Single mutations in a nanobody designed against an Ecp2 domain protein

The target was an Ecp2 effector protein domain-containing protein from Pleosporales.

Target sequence: MRGLSLTRTTTTLLLALGAGLATGDDTVTSGRIKVQLFAAPGYLSEVSVDAYNNVCLSLDNNLIDGLVQSILVGGHDVATVLQRNDSWNCRFYDNYDCEGDMDTYLTVPDGVNNLGSYGWATRIHGLRCRNFDLGDD

Starting nanobody (VHH) binder, numbered sequentially rather than by an antibody scheme: QLQLVESGGGLVQAGGSMRLSCAASGFSSNAIFGWHRQAPGKQRELVAKILVDIKIYDDSVKGRFTISRDNTKNTVYLQMNSLKVEDTAVYYCAALDPQLEDSKQYWGQGTQVTVSS

The predicted pose of the binder on its target:
Amino acid sequence: MRGLSLTRTTTTLLLALGAGLATGDDTVTSGRIKVQLFAAPGYLSEVSVDAYNNVCLSLDNNLIDGLVQSILVGGHDVATVLQRNDSWNCRFYDNYDCEGDMDTYLTVPDGVNNLGSYGWATRIHGLRCRNFDLGDD
Amino acid sequence: QLQLVESGGGLVQAGGSMRLSCAASGFSSNAIFGWHRQAPGKQRELVAKILVDIKIYDDSVKGRFTISRDNTKNTVYLQMNSLKVEDTAVYYCAALDPQLEDSKQYWGQGTQVTVSS
């Protein structure tokens, strides 16, 4: 589910602000991406969190912690996520500190409709997203 | 009209029991409710949470505390038994409702629980 485009032209953003599209659809910026965490498979029971570039977001004290069963990155529905044209990528960790090797996280650039299929249902306790458009790597 | 108001805190001797209530209005039946606590000089921590009939407890309170929700009274309860001095904290009710557009976690004002030895 890659290679989809989300247009970020100045004209599109200006029209969204001025043409009756609410600024509440600001799901992807250069420094912050919204991640939708769902308490059920199939993108049901959505909770939104803000992930800042290369900052560990602990789900400690967030009521969604230990209940996540599906994920969408950078959008509220599959069509929006698949149309993204950015370099954001997120890792979802089984710990609160976003630490450890590849066994401790699942990489999700777009979304997962059923974490149970990967053995990751309810295991997520933290996430770290990175915008590779900003990085020198 | 979203509202979370805790009650039921106070002083209690170790080994005693206490029941906290959280009056919760404006939340859907699919909201996740929780009790968190913050002891002096400590970070706020989850105590228990409930989603419909799913109940999750911190290991330090498992077997001693029970969370429940009464949808007819719009109230979430925390029954605390076998209280210990280390249970002393401000207890906060929290709510997260997937059916609300803002998806923000709301907090009550907190209620003090003090367990004396």

All structures and effects on binding described here came from a structure prediction model, and none was measured in a laboratory.

1. The G34E mutation in the binder's CDR1 gave a poorer predicted binder than the starting design. Gly34 had made only marginal contact with target Leu63, and with glutamate in its place the binder could not be positioned reliably on the target. A charged side chain probably found neither room nor a polar partner beside that leucine. Gly34 was retained.

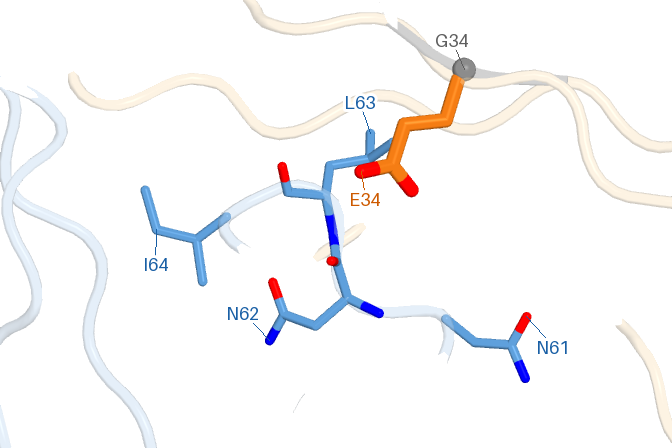
The binder's G34E mutation, with the variant laid onto the earlier pose, showing the old residue in gray, the new side chain in orange and target Asn61, Asn62, Leu63 and Ile64 in blue. The close-ups each come from a single predicted structure, whose polar contacts are dashed; the discussion ignores those that don't recur across predictions.

2. With A95G, in CDR3, the variant was about level with the starting design by the score. Alanine and glycine both only grazed target Leu63, although the neighbouring binder residue Ala94 came to rest against that leucine in the variant. The methyl group of Ala95 appeared to contribute little, and the mutation was not carried forward.

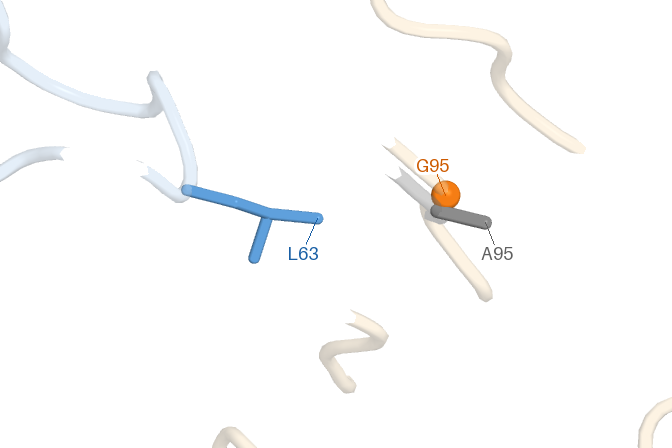
The binder's A95G mutation beside target Leu63.

3. L51Y, in CDR2, produced a far better predicted binder than the starting design. Leu51 had scarcely reached target Ala39 and Leu67, whereas Tyr51 packed against both and formed a hydrogen bond with target Ser45. Binder Lys49 lost its own contact with target Leu67. The broad aromatic ring probably covered this nonpolar patch more fully than leucine could. This variant became the best design so far.

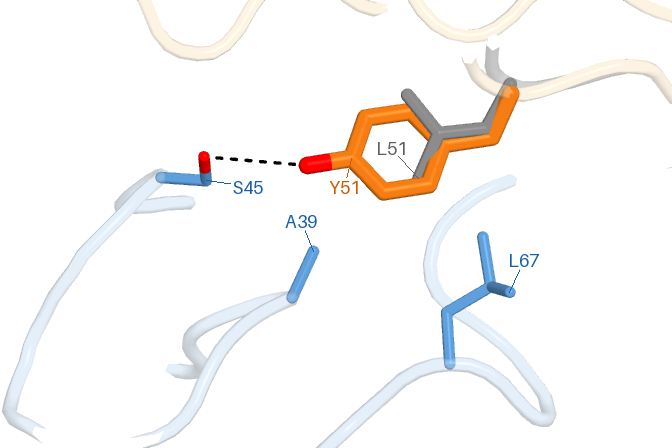
The binder's L51Y mutation with target Ala39, Ser45 and Leu67.

4. The CDR1 mutation I32V was far inferior by the score to the best design so far. Ile32 had been seated against target Leu63, Ile64 and Leu67, and the valine variant yielded no dependable model of the complex. Valine keeps the branching and hydrophobicity of isoleucine but is one carbon smaller, which suggested that this cluster needed the full reach of the side chain. Ile32 was kept.

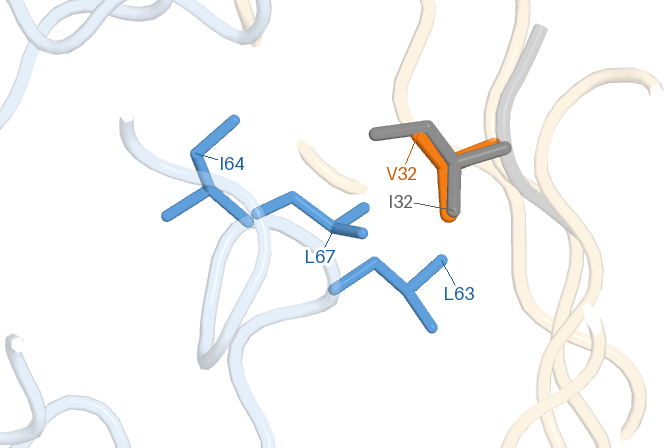
The binder's I32V mutation with target Leu63, Ile64 and Leu67.

5. A95R, in CDR3, made a poorer predicted binder and was not kept. Like alanine, arginine only brushed target Leu63, while elsewhere a main-chain hydrogen bond appeared between binder Gln99 and target Glu46. These contacts did not explain the decline.

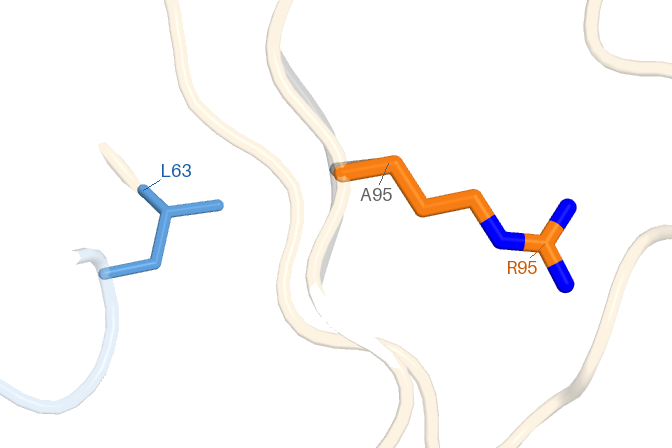
The binder's A95R mutation next to target Leu63.

6. The V52G variant, altered in CDR2, was superior by the score. Neither valine nor glycine made a persistent contact with the target, but binder Asn30 gained a hydrogen bond to target Ser45. The benefit was therefore probably indirect: glycine allows backbone conformations that valine disfavors, and may have let the neighbouring loops settle differently. The best design so far now carried L51Y and V52G.

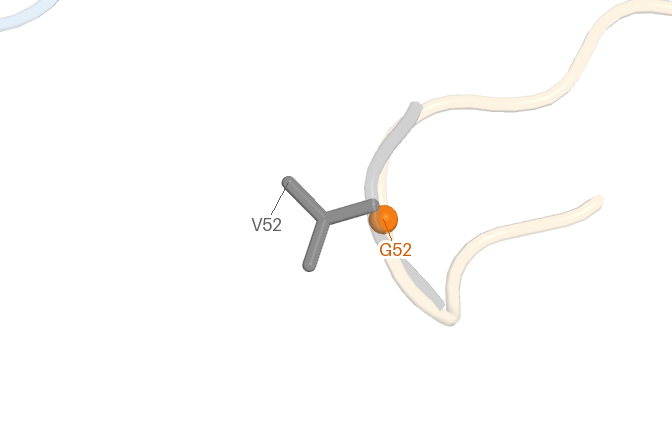
The binder's V52G mutation, with no target residue near enough to be drawn.

7. Y51G, in CDR2, resulted in a far poorer predicted binder. Tyr51 had lain against target Ala39 and Leu67 and hydrogen-bonded to target Ser45, and without its side chain the binding arrangement became uncertain. Glycine offered nothing to cover that surface, and a second glycine next to binder Gly52 may also have loosened the loop. Tyr51 stayed.

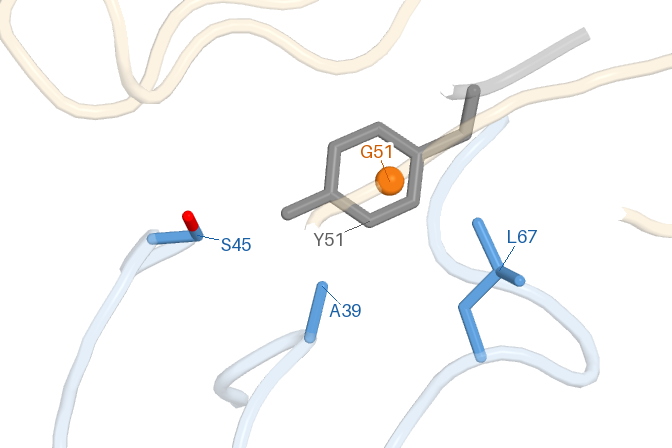
The binder's Y51G mutation with target Ala39, Ser45 and Leu67.

8. I54Y, also in CDR2, left the design far inferior by the score and was discarded. Ile54 had lightly touched target Leu67, while Tyr54 held no consistent target contact, and the hydrogen bond from binder Asn30 to target Ser45 disappeared. The ring thus added bulk without adding interface, and it may have disturbed the arrangement of CDR2 and CDR1.

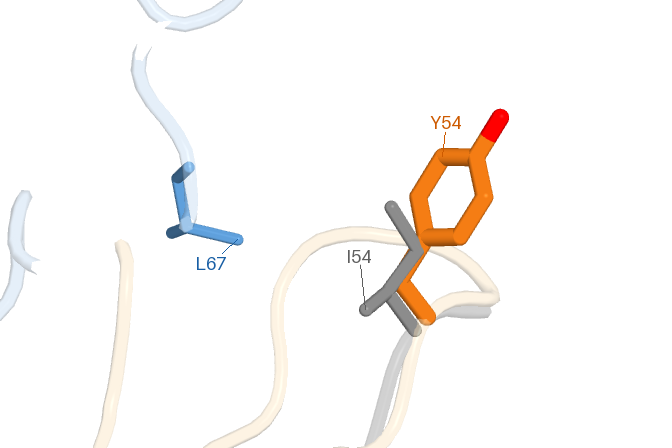
The binder's I54Y mutation near target Leu67.

9. Introducing Q99E into CDR3 gave a better predicted binder. Neither glutamine nor glutamate engaged the target steadily, so direct contacts did not account for the gain. The two side chains are similar in size, which left the added negative charge as a possible but unproven cause. Q99E joined L51Y and V52G in the best design so far.

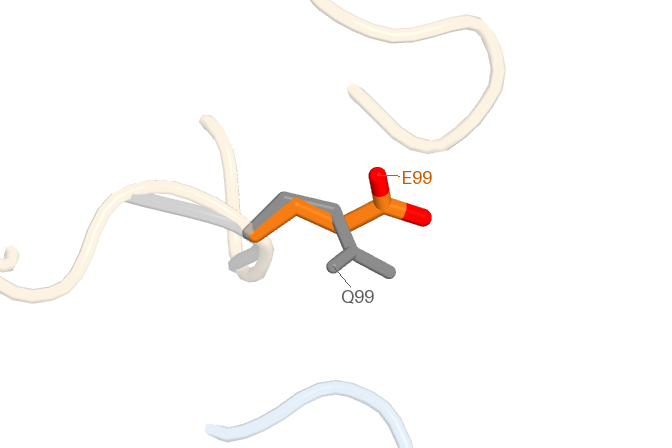
The binder's Q99E mutation, with the old binder laid onto the new pose and no target residue close enough to be shown.

10. The CDR3 variant L96V was far inferior by the score. Leu96 had contacted target Val47, Leu63 and Ile64, but valine reached only the first two. Binder Ile32 also lost contact with target Ile64, and the hydrogen bonds from binder Asn30 to target Ser45 and from binder Ser103 to the backbone of target Ser48 were gone. A new contact between binder Pro98 and target Glu46 did not compensate. The shorter side chain seemed to unsettle the wider interface, and Leu96 was retained.

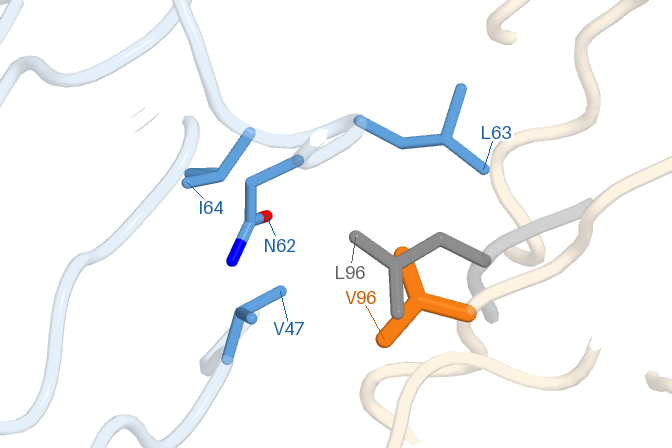
The binder's L96V mutation with target Val47, Asn62, Leu63 and Ile64.

11. D102T, in CDR3, yielded a poorer predicted binder. Asp102 had had no stable target contact, whereas Thr102 lay against target Glu46 and Val47 and made a main-chain hydrogen bond with target Ser48. In exchange, binder Ser103 lost its hydrogen bond to the backbone of that serine, and binder Leu96 parted from target Ile64. The new contacts along the target strand may have drawn CDR3 away from more valuable ones. Asp102 was kept.

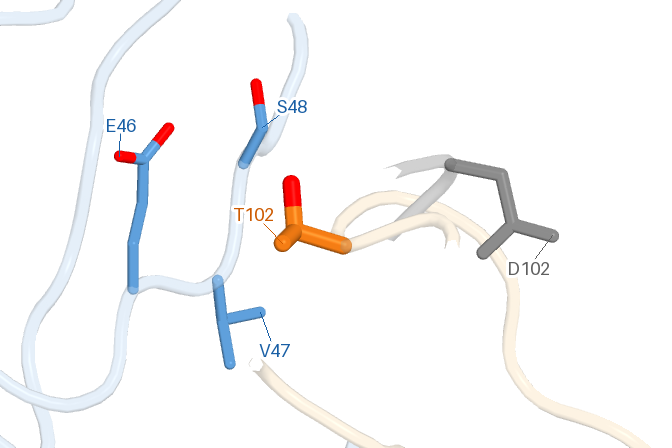
The binder's D102T mutation with target Glu46, Val47 and Ser48, the old binder being laid onto the new pose.

12. With Y51N in CDR2, the variant was a far poorer predicted binder and was set aside. Asparagine only skimmed target Ala39 and Leu67 and did not reproduce the hydrogen bond from tyrosine to target Ser45. Binder Asn30 also lost its bond to that serine, and binder Ile32 its contact with target Ile64. A small polar amide was apparently no substitute for a ring over this largely nonpolar patch.

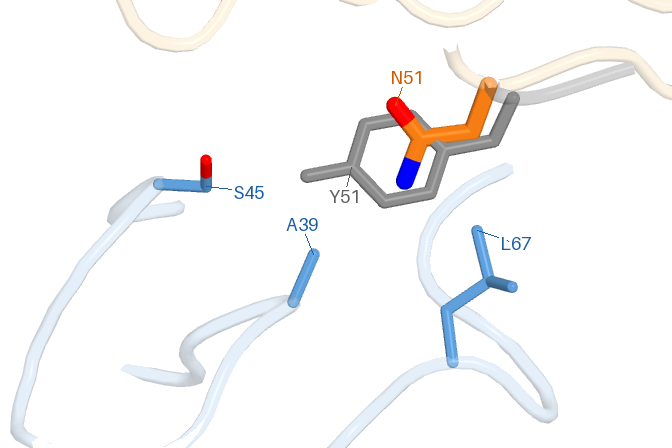
The binder's Y51N mutation with target Ala39, Ser45 and Leu67.

13. Q105S, in CDR3, proved far inferior by the score. Gln105 had hydrogen-bonded to the backbone of target Asn61 and Leu63 while resting against target Asn62 and Leu63, and serine maintained none of this. Two binder framework contacts went with it: His36 against target Leu63, and the backbone hydrogen bond between Arg44 and target Asn61. Serine, although polar, was probably too short to reach this target loop. Gln105 remained in place.

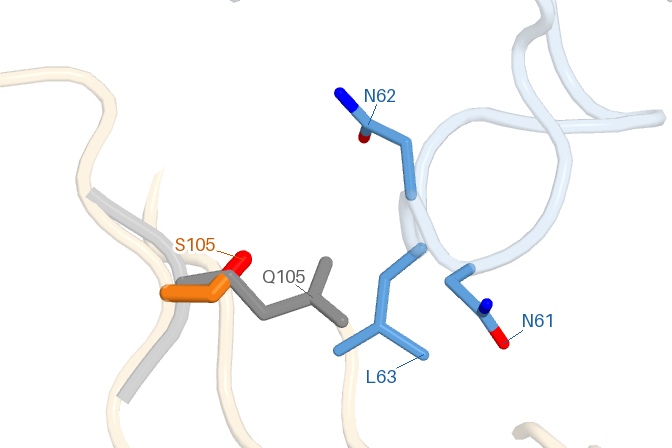
The binder's Q105S mutation with target Asn61, Asn62 and Leu63.

14. The I32W mutation in CDR1 made a far poorer predicted binder and was not adopted. Tryptophan kept the contacts of isoleucine with target Leu63, Ile64 and Leu67 and extended to target Ala39 and Val47. Binder Arg44 and Glu45 gained interactions with target Asn61, and binder Ser103 a main-chain hydrogen bond with target Ser48. However, binder Tyr51 separated from target Ala39, binder His36 from target Leu63, and binder Asn30 from target Ser45. The large indole may have wedged into the site at its neighbours' expense, so that wider contact did not mean a better fit.

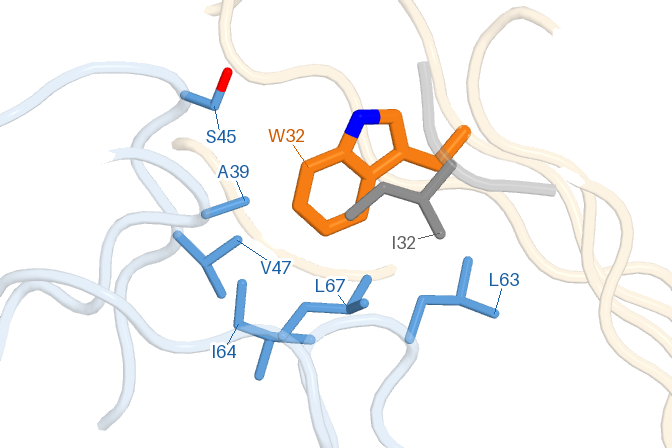
The binder's I32W mutation among target Ala39, Ser45, Val47, Leu63, Ile64 and Leu67.

15. Y51F, in CDR2, left predicted binding essentially unchanged. Phenylalanine preserved the packing against target Ala39 and Leu67 but, lacking the hydroxyl, made no hydrogen bond to target Ser45. Together with the leucine, glycine and asparagine results, this implied that the ring supplied most of the benefit at binder position 51. The best design so far kept tyrosine.

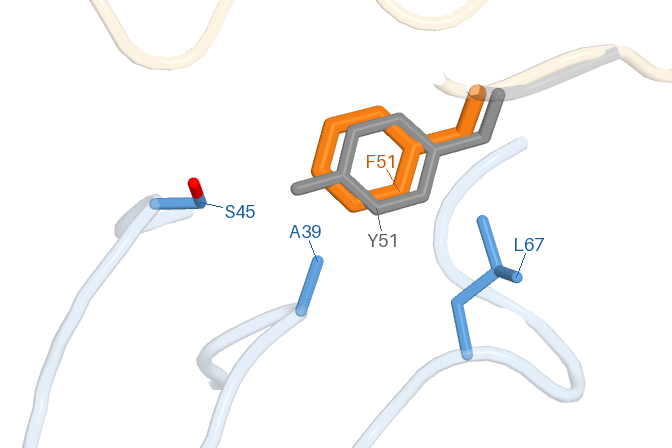
The binder's Y51F mutation with target Ala39, Ser45 and Leu67.

16. The L96I variant, in CDR3, was inferior by the score. Isoleucine still met target Val47 and Leu63, but neither it nor binder Ile32 now packed against target Ile64, as had also happened with valine. Leucine and isoleucine are the same size, so shape was the likely cause: branching farther from the backbone may have helped leucine reach that residue. Leu96 was again retained.

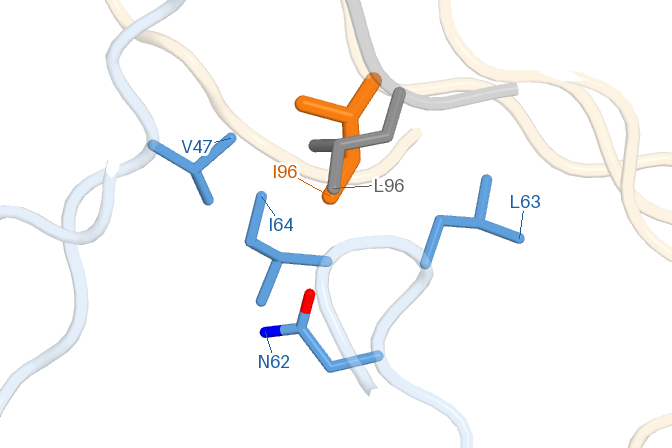
The binder's L96I mutation with target Val47, Asn62, Leu63 and Ile64.

17. I32K, in CDR1, led to a far poorer predicted binder and was dropped. Isoleucine had fitted against target Leu63, Ile64 and Leu67, whereas the lysine variant could not be placed with confidence. Burying a charged amine among these hydrophobic side chains would be expected to be costly.

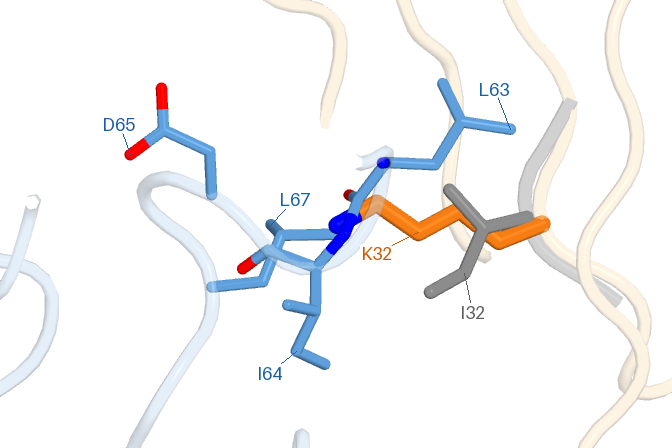
The binder's I32K mutation, with the variant laid onto the earlier pose beside target Leu63, Ile64, Asp65 and Leu67.

18. With P98W in CDR3, the design was far inferior by the score. Pro98 had sat against target Ser45, and no trustworthy complex was obtained with tryptophan. Loss of the backbone constraint of proline, crowding by the indole, or both could have been responsible. Pro98 was kept.

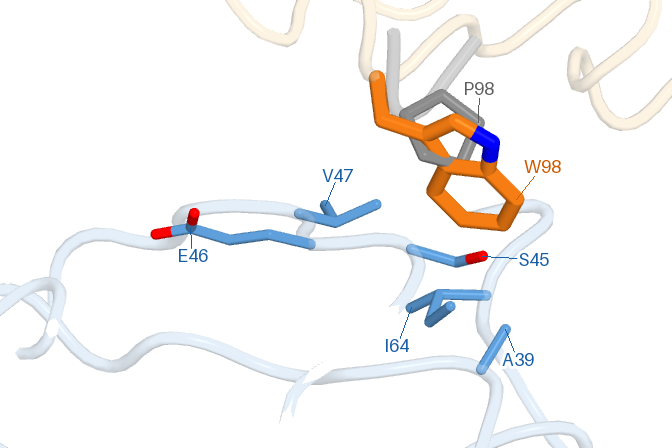
The binder's P98W mutation with target Ala39, Ser45, Glu46, Val47 and Ile64.

The best design overall was variant 9, which carried L51Y, V52G and Q99E. It was a far better predicted binder than the starting design, and its interface was modelled with confidence.

Final binder sequence: QLQLVESGGGLVQAGGSMRLSCAASGFSSNAIFGWHRQAPGKQRELVAKIYGDIKIYDDSVKGRFTISRDNTKNTVYLQMNSLKVEDTAVYYCAALDPELEDSKQYWGQGTQVTVSS

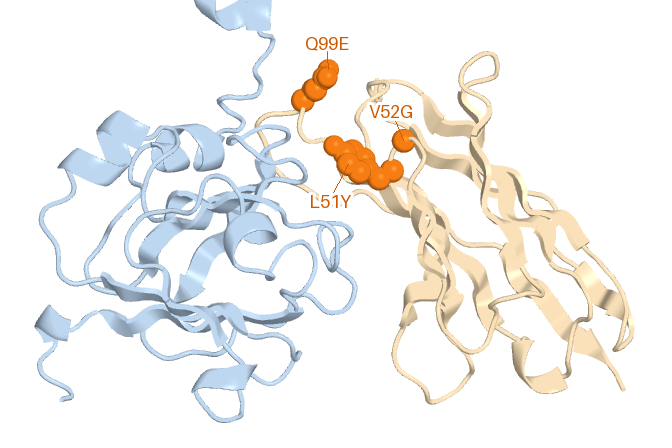
The whole final complex, with the target in pale blue, the binder in pale orange and the side chains that differ from the start as orange spheres.

Against this target, the predictions favored closely fitted nonpolar side chains over the surface formed by target Ala39, Val47, Leu63, Ile64 and Leu67. Binder position 32 called for isoleucine rather than a smaller, larger or charged residue, and position 96 for leucine rather than valine or isoleucine, with both positions reaching target Ile64. Binder position 51 needed an aromatic ring over target Ala39 and Leu67, and tyrosine and phenylalanine served about equally.

Around this core, the predictions favored a polar side chain long enough to reach the backbone of target Asn61 and Leu63, as binder Gln105 did, and proline over tryptophan at binder position 98. Binder His36, Arg44, Leu46 and Lys49 also engaged the target loop from Asn61 to Asp65, while binder Asn30 and Ser103 hydrogen-bonded to target Ser45 and Ser48, respectively, although none of these positions was varied. Away from direct contact, glycine at binder position 52 and glutamate at 99 were preferred. The predictions argued against charged residues near target Leu63 at binder positions 32, 34 and 95, against bulky rings at 32, 54 and 98, and against new contacts gained at the expense of the existing hydrophobic packing.